Substitutions in a nanobody against a plant ADF-H domain-containing protein

The target is an ADF-H domain-containing protein from Euphyllophyta: MANSASGMAVEDECKLKFLELKAKRNYRFIVFRIEGQQVVVDKLGCPDESYEDFTSSLPSDECRYAVFDFDFITTENCQKSKIFFIAWSPDTSIVRMKMVYASSKRQIQKGIGWNPSRTPSNRPQRNEL

The starting nanobody, numbered sequentially rather than by an antibody scheme, is: QVQLQESGGGLVQAGGSLRLSCTASGRIDSSYSMGWFRQAPGKEREFVATVRWSSGSTDYADSVKGRFTISRDNAKNTVYLQMNSLKPEDTAVYYCAALRSVDSGDPLGILYWGQGTQVTVSS

Every structure and every change in binding here comes from prediction, not measurement.

In your view, is the T50R, L108F variant a gain or a loss for binding? A large predicted loss, so the starting design remains the template. In the binder, T50 of CDR2 rests against target V95, and L108 of CDR3 fits among target A87, S89, Y101 and A102. The variant has no reliable pose. A long, charged arginine may suit the valine poorly, or a rigid ring may crowd the leucine's site.

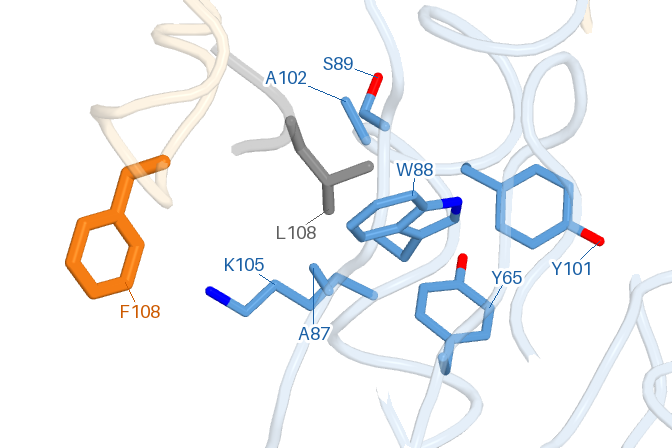
L108F, laid onto the earlier design's pose near target A87, S89, Y101 and A102, with the old side chain gray, the new one orange and target residues blue. Throughout, dashed lines are the polar contacts of just the one model drawn; a bond that most other predictions lack is treated as absent in the text.

Do G35F, L108I and L111G together affect how the nanobody binds? They seem to: predicted binding weakens sharply. Binder G35 in CDR1 only grazes target M99, while L111 in CDR3 covers the helical target residues A102 and S103. The variant cannot be placed with confidence. Added bulk at 35, altered branching at 108 and a missing side chain at 111 are all plausible causes.

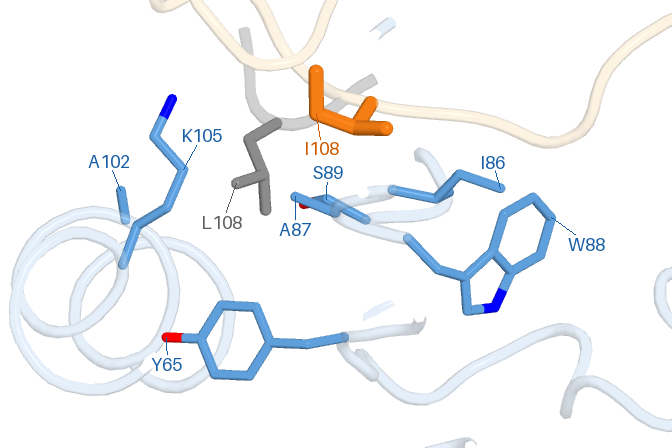
L108I near target A87, W88, S89, A102 and K105.

True or false: the A97M variant and the template bind about equally? True, as predicted, and the template stays. Alanine at this CDR3 position hardly reaches target M99, whereas methionine packs against it. The flexible, nonpolar side chain apparently fits, but the added contact brings no clear benefit.

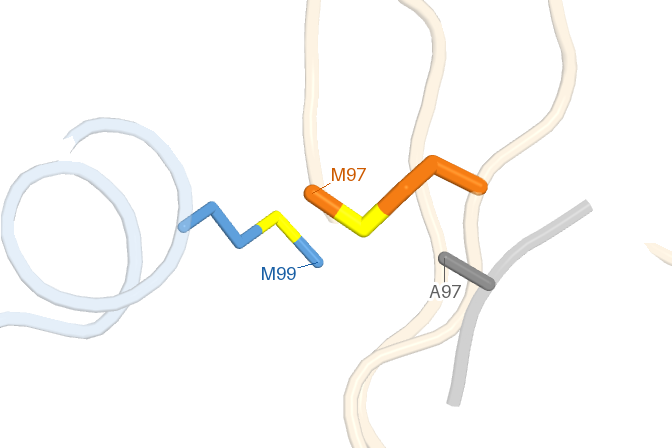
A97M beside target M99.

Would you call the G35F, R52V variant a gain or a loss? A heavy loss in the model, with no dependable pose. In the template, binder G35 lightly touches target M99, and R52 of CDR2 lightly touches target V95. Both variants with G35F fare badly, which suggests little room for a ring there, although neither tests it alone.

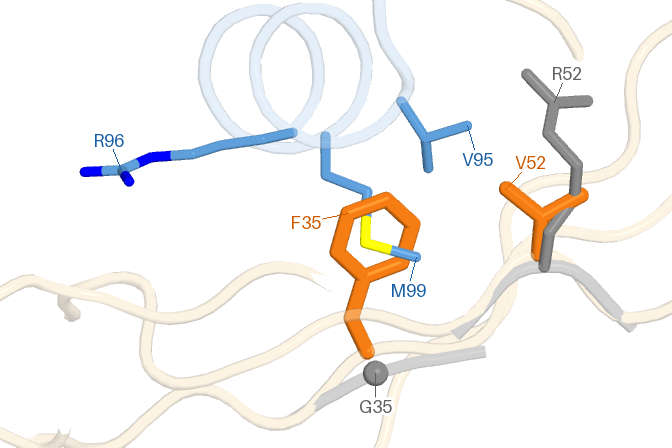
G35F and R52V, laid onto the earlier design's pose near target V95, R96 and M99.

Tell me whether S55G with P107G affects binding. It seems to: predicted binding improves, and this variant becomes the template. Binder position 55 in CDR2 has no lasting target contact before or after. In CDR3, P107 packs against target A87 and makes a backbone hydrogen bond to target S89, while glycine only brushes them. These reduced contacts do not explain the gain. Removing proline's ring may let the loop settle better, but the substitutions are not separated.

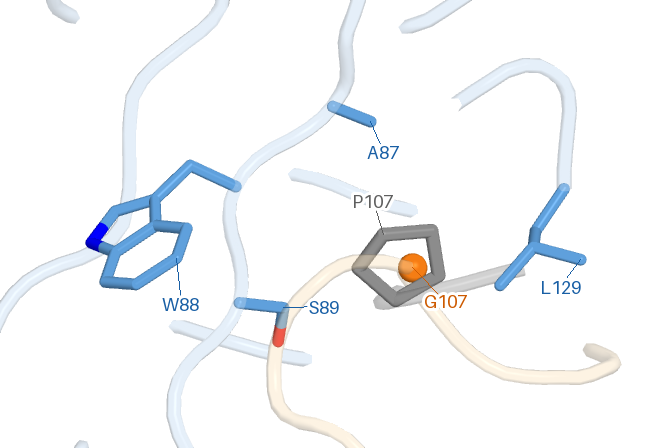
P107G near target A87, W88 and S89.

Suppose the S101W, G105Y, L108W variant is said to match the template. True or false? False; it is predicted to bind far worse and finds no convincing pose. In the template's CDR3, S101 skims target K98, G105 skims the target stretch from W88 to D91, and L108 keeps its earlier partners while also reaching target K105. So many large rings probably overfill this region, though no single one can be blamed.

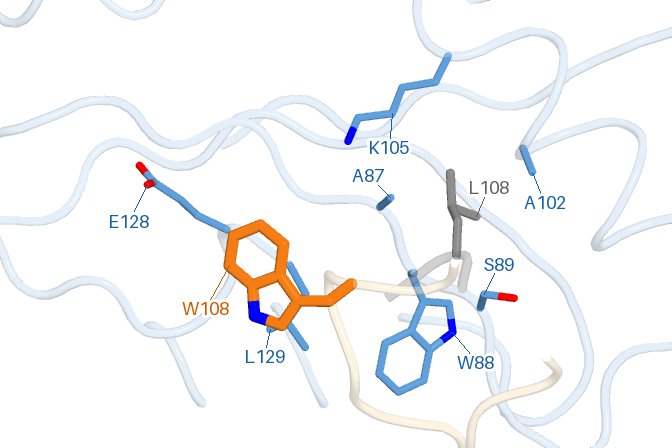
L108W, laid onto the earlier design's pose near target A87, S89, A102 and K105.

Is the S104A, L111M variant a gain or a loss? Seemingly neither; the prediction is a wash, and neither substitution is kept. Binder S104 in CDR3 just touches target D91, while alanine packs on neighboring P90. Methionine at binder 111 keeps target A102 but exchanges S103 for M99. This looks like a trade of comparable contacts.

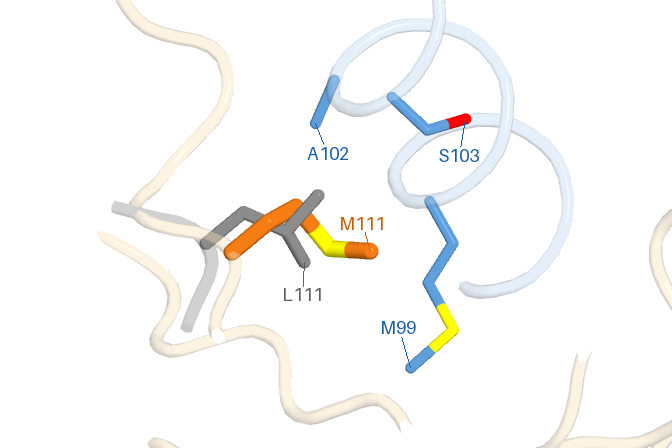
L111M beside target M99, A102 and S103.

Do L99P, D103Y and G105S change binding? They appear to: modelled binding falls steeply, and no trustworthy pose emerges. All lie in CDR3. Binder L99 packs against target K98 and M99, binder D103 sits near the like charge of target D91, and G105 lies lightly along the same target loop. Removing the charge clash might be expected to help, but proline sacrifices the leucine side chain and restricts the backbone, and serine also allows less freedom than glycine. Any benefit may be swamped.

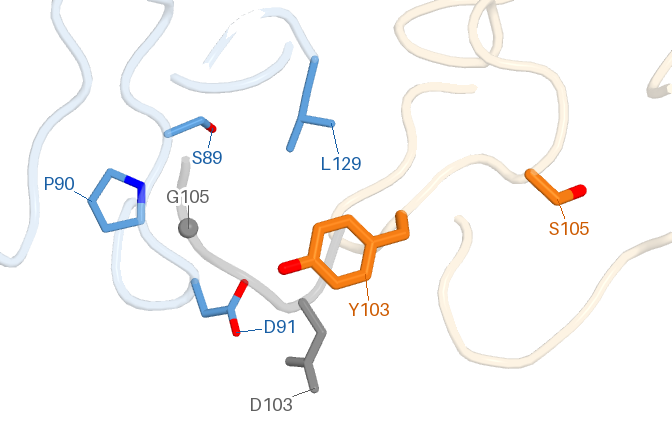
D103Y and G105S, laid onto the earlier design's pose near target S89, P90 and D91.

The A97M, D106L, L111Y variant binds about as well as the template: true or false? False; it is predicted to bind better and becomes the new template. Binder M97 again packs on target M99. Binder D106 in CDR3, salt-bridged to target K105 in the starting design, by now only grazes target A87 and L129. Leucine instead packs on target W88, a natural partner for a nonpolar side chain. Tyrosine at binder 111 holds target A102 but gives up S103.

Elsewhere, binder S101 gains a hydrogen bond to target K98, and binder G107 forms a backbone-to-backbone hydrogen bond with target A87, using an amide hydrogen that the original proline lacks. Since A97M alone made little difference earlier, the other substitutions or the combination probably account for the gain.

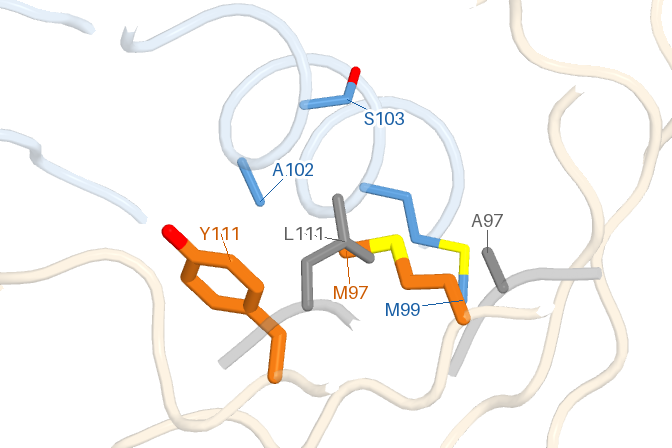
L111Y and A97M beside target M99, A102 and S103.

How would you judge the D59E, S101E, G105V variant, gain or loss? A predicted loss, so the template stands. Binder D59 in CDR2 packs against target R96 and forms a salt bridge with it. The longer glutamate loses that bridge, instead packing on target V95 and hydrogen bonding to the backbone of V95 and R96. Binder E101 turns the hydrogen bond with target K98 into a salt bridge, and V105 adds packing on target W88 and P90 while keeping the backbone bond to S89.

However, binder S33 loses target V95, and in the framework F37 loses target S103 and Y60 loses its backbone hydrogen bond to target R96. The new contacts apparently fail to repay this looser hold on the helix.

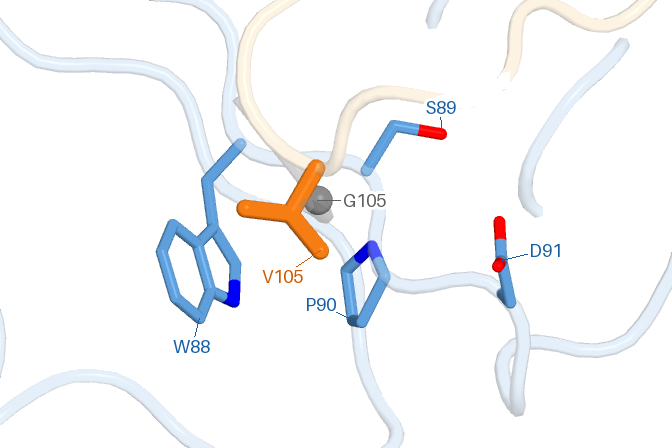
G105V near target W88, S89, P90 and D91.

Does V102Y affect binding? It seems to: computed binding improves, and the substitution joins the template. Valine at this CDR3 position makes only glancing contact with target S89 and D91, and tyrosine makes no steady target contact at all. The gain belongs to this substitution, but the contacts do not explain it. An effect on the loop's own shape is one possibility.

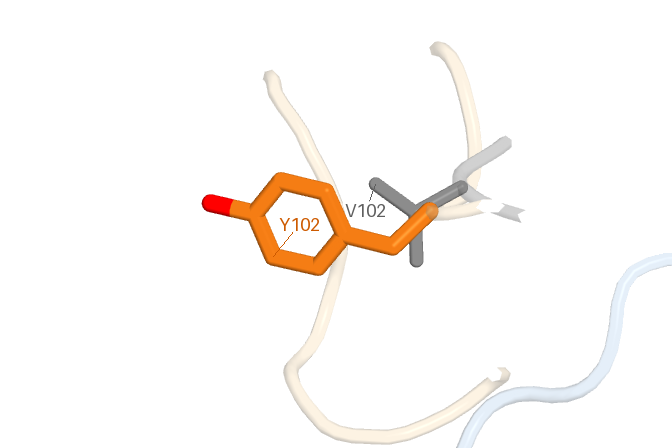
V102Y, with no target residue close enough to be drawn.

True or false: the S33N, G109V variant and the template bind about equally? False; the variant is predicted to bind worse. Asparagine at 33 in CDR1 packs on target V95 as serine does, and valine at 109 in CDR3 reaches target S89, where glycine has no stable contact. The pose shifts, bringing binder T50 against target R96 and taking binder R52 away from the like charge of target K98. Yet binder G105 loses its backbone bond to target S89, and L106 leaves target W88. That loosening of CDR3 may be the cost.

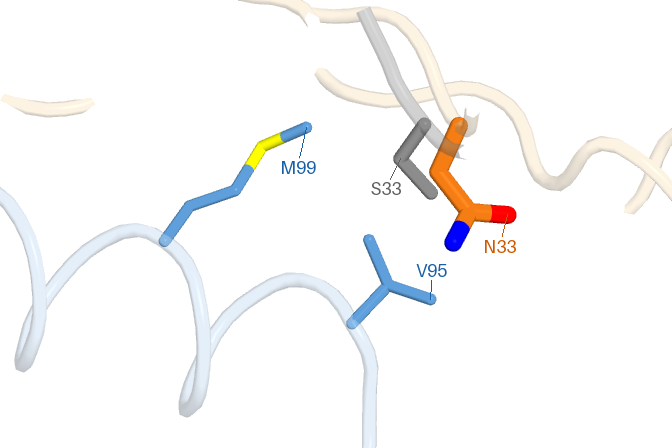
S33N beside target V95 and M99.

Is S33N with G105R a gain or a loss, in your view? A large loss, according to the prediction. Binder N33 still meets target V95, and R105 keeps the backbone bond to target S89 while adding packing on W88 and P90. The pose shifts again, with binder T50 gaining target R96 and R52 leaving target K98. S33N, common to both shifted variants, may drive that movement.

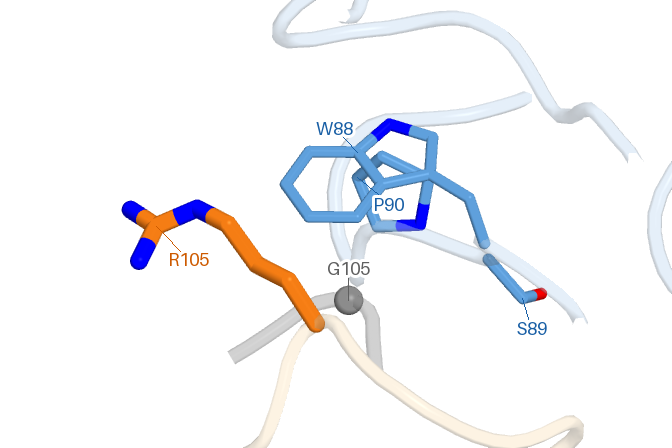
G105R near target W88, S89 and P90.

Tell me whether G105R on its own affects binding. It seems to: predicted binding weakens greatly, even without S33N. The arginine packs on target W88 and retains the backbone bond to S89, and binder R52 no longer lies near target K98. These contacts do not account for the loss. Tyrosine, serine and valine at binder 105 also appear only in losing variants, so the loop may need glycine's backbone freedom, though only arginine is tested alone.

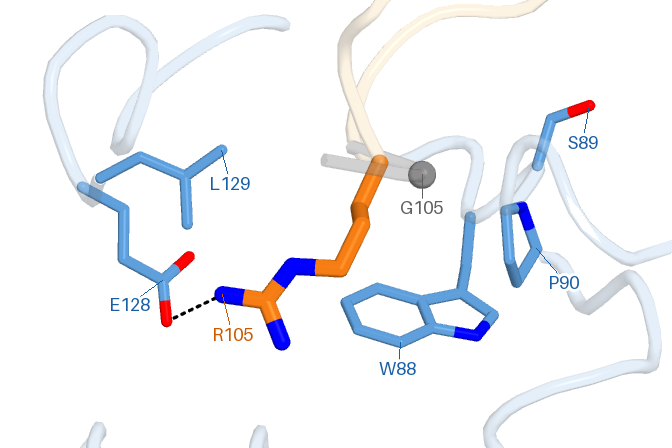
G105R near target W88, S89, P90, E128 and L129.

Is it true that the G35S, Y111H variant binds about as well as the template? No; it is predicted to bind much worse, without a credible pose. In the template, binder G35 sits at the edge of target M99 and Y111 packs on target A102. Even serine may crowd position 35, or the smaller, more polar histidine may cover the alanine poorly.

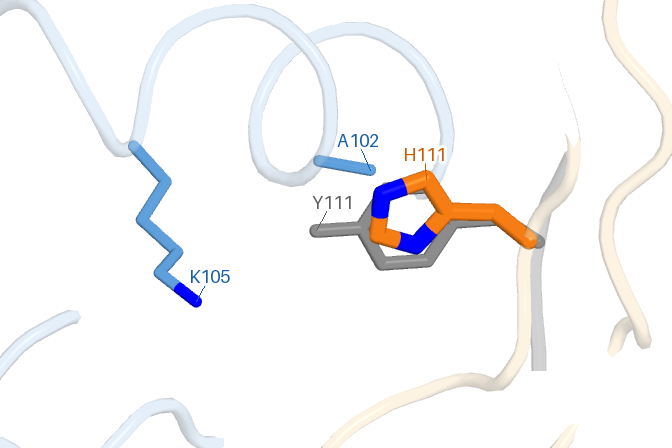
Y111H, laid onto the earlier design's pose near target A102 and K105.

The best design carries S55G, A97M, V102Y, D106L, P107G and L111Y. It is predicted to bind far better than the start, with moderate confidence in its modelled interface. Its sequence is: QVQLQESGGGLVQAGGSLRLSCTASGRIDSSYSMGWFRQAPGKEREFVATVRWSGGSTDYADSVKGRFTISRDNAKNTVYLQMNSLKPEDTAVYYCMALRSYDSGLGLGIYYWGQGTQVTVSS

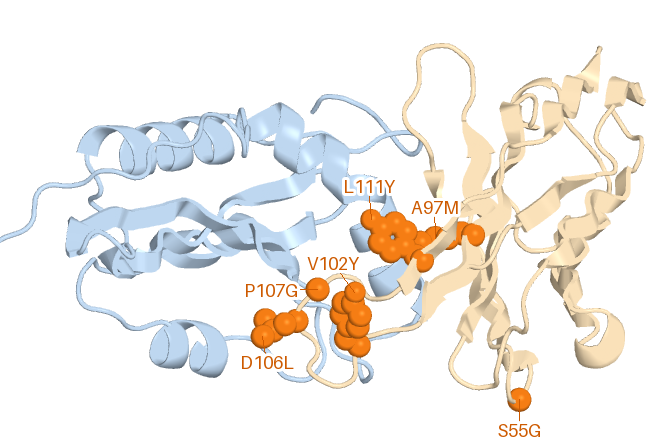
The final complex, with the target pale blue, the binder pale orange and side chains that differ from the start as orange spheres.

The predictions favor a binder that covers the target's helical face from V95 to S103 with mostly nonpolar side chains. Binder F37, F47, M97, L99 and W113 do much of this, with S33 and T50 against target V95 and a sizable residue at 111, such as tyrosine, leucine or methionine, over target A102. Polar partners complete that face: binder D59 and the Y60 backbone for target R96, and binder S101 for target K98.

Along the target's A87 to S89 stretch, the favored designs use glycines at binder 105 and 107 for backbone hydrogen bonds, L106 against target W88, and L108 among target A87, Y101, A102 and K105. Tyrosine at binder 102 helps without steady contact. The clearest thing to avoid is arginine at 105. Replacing binder G35 or L108, introducing S33N or lengthening D59 also looks unfavorable, though those changes are seen only in combination.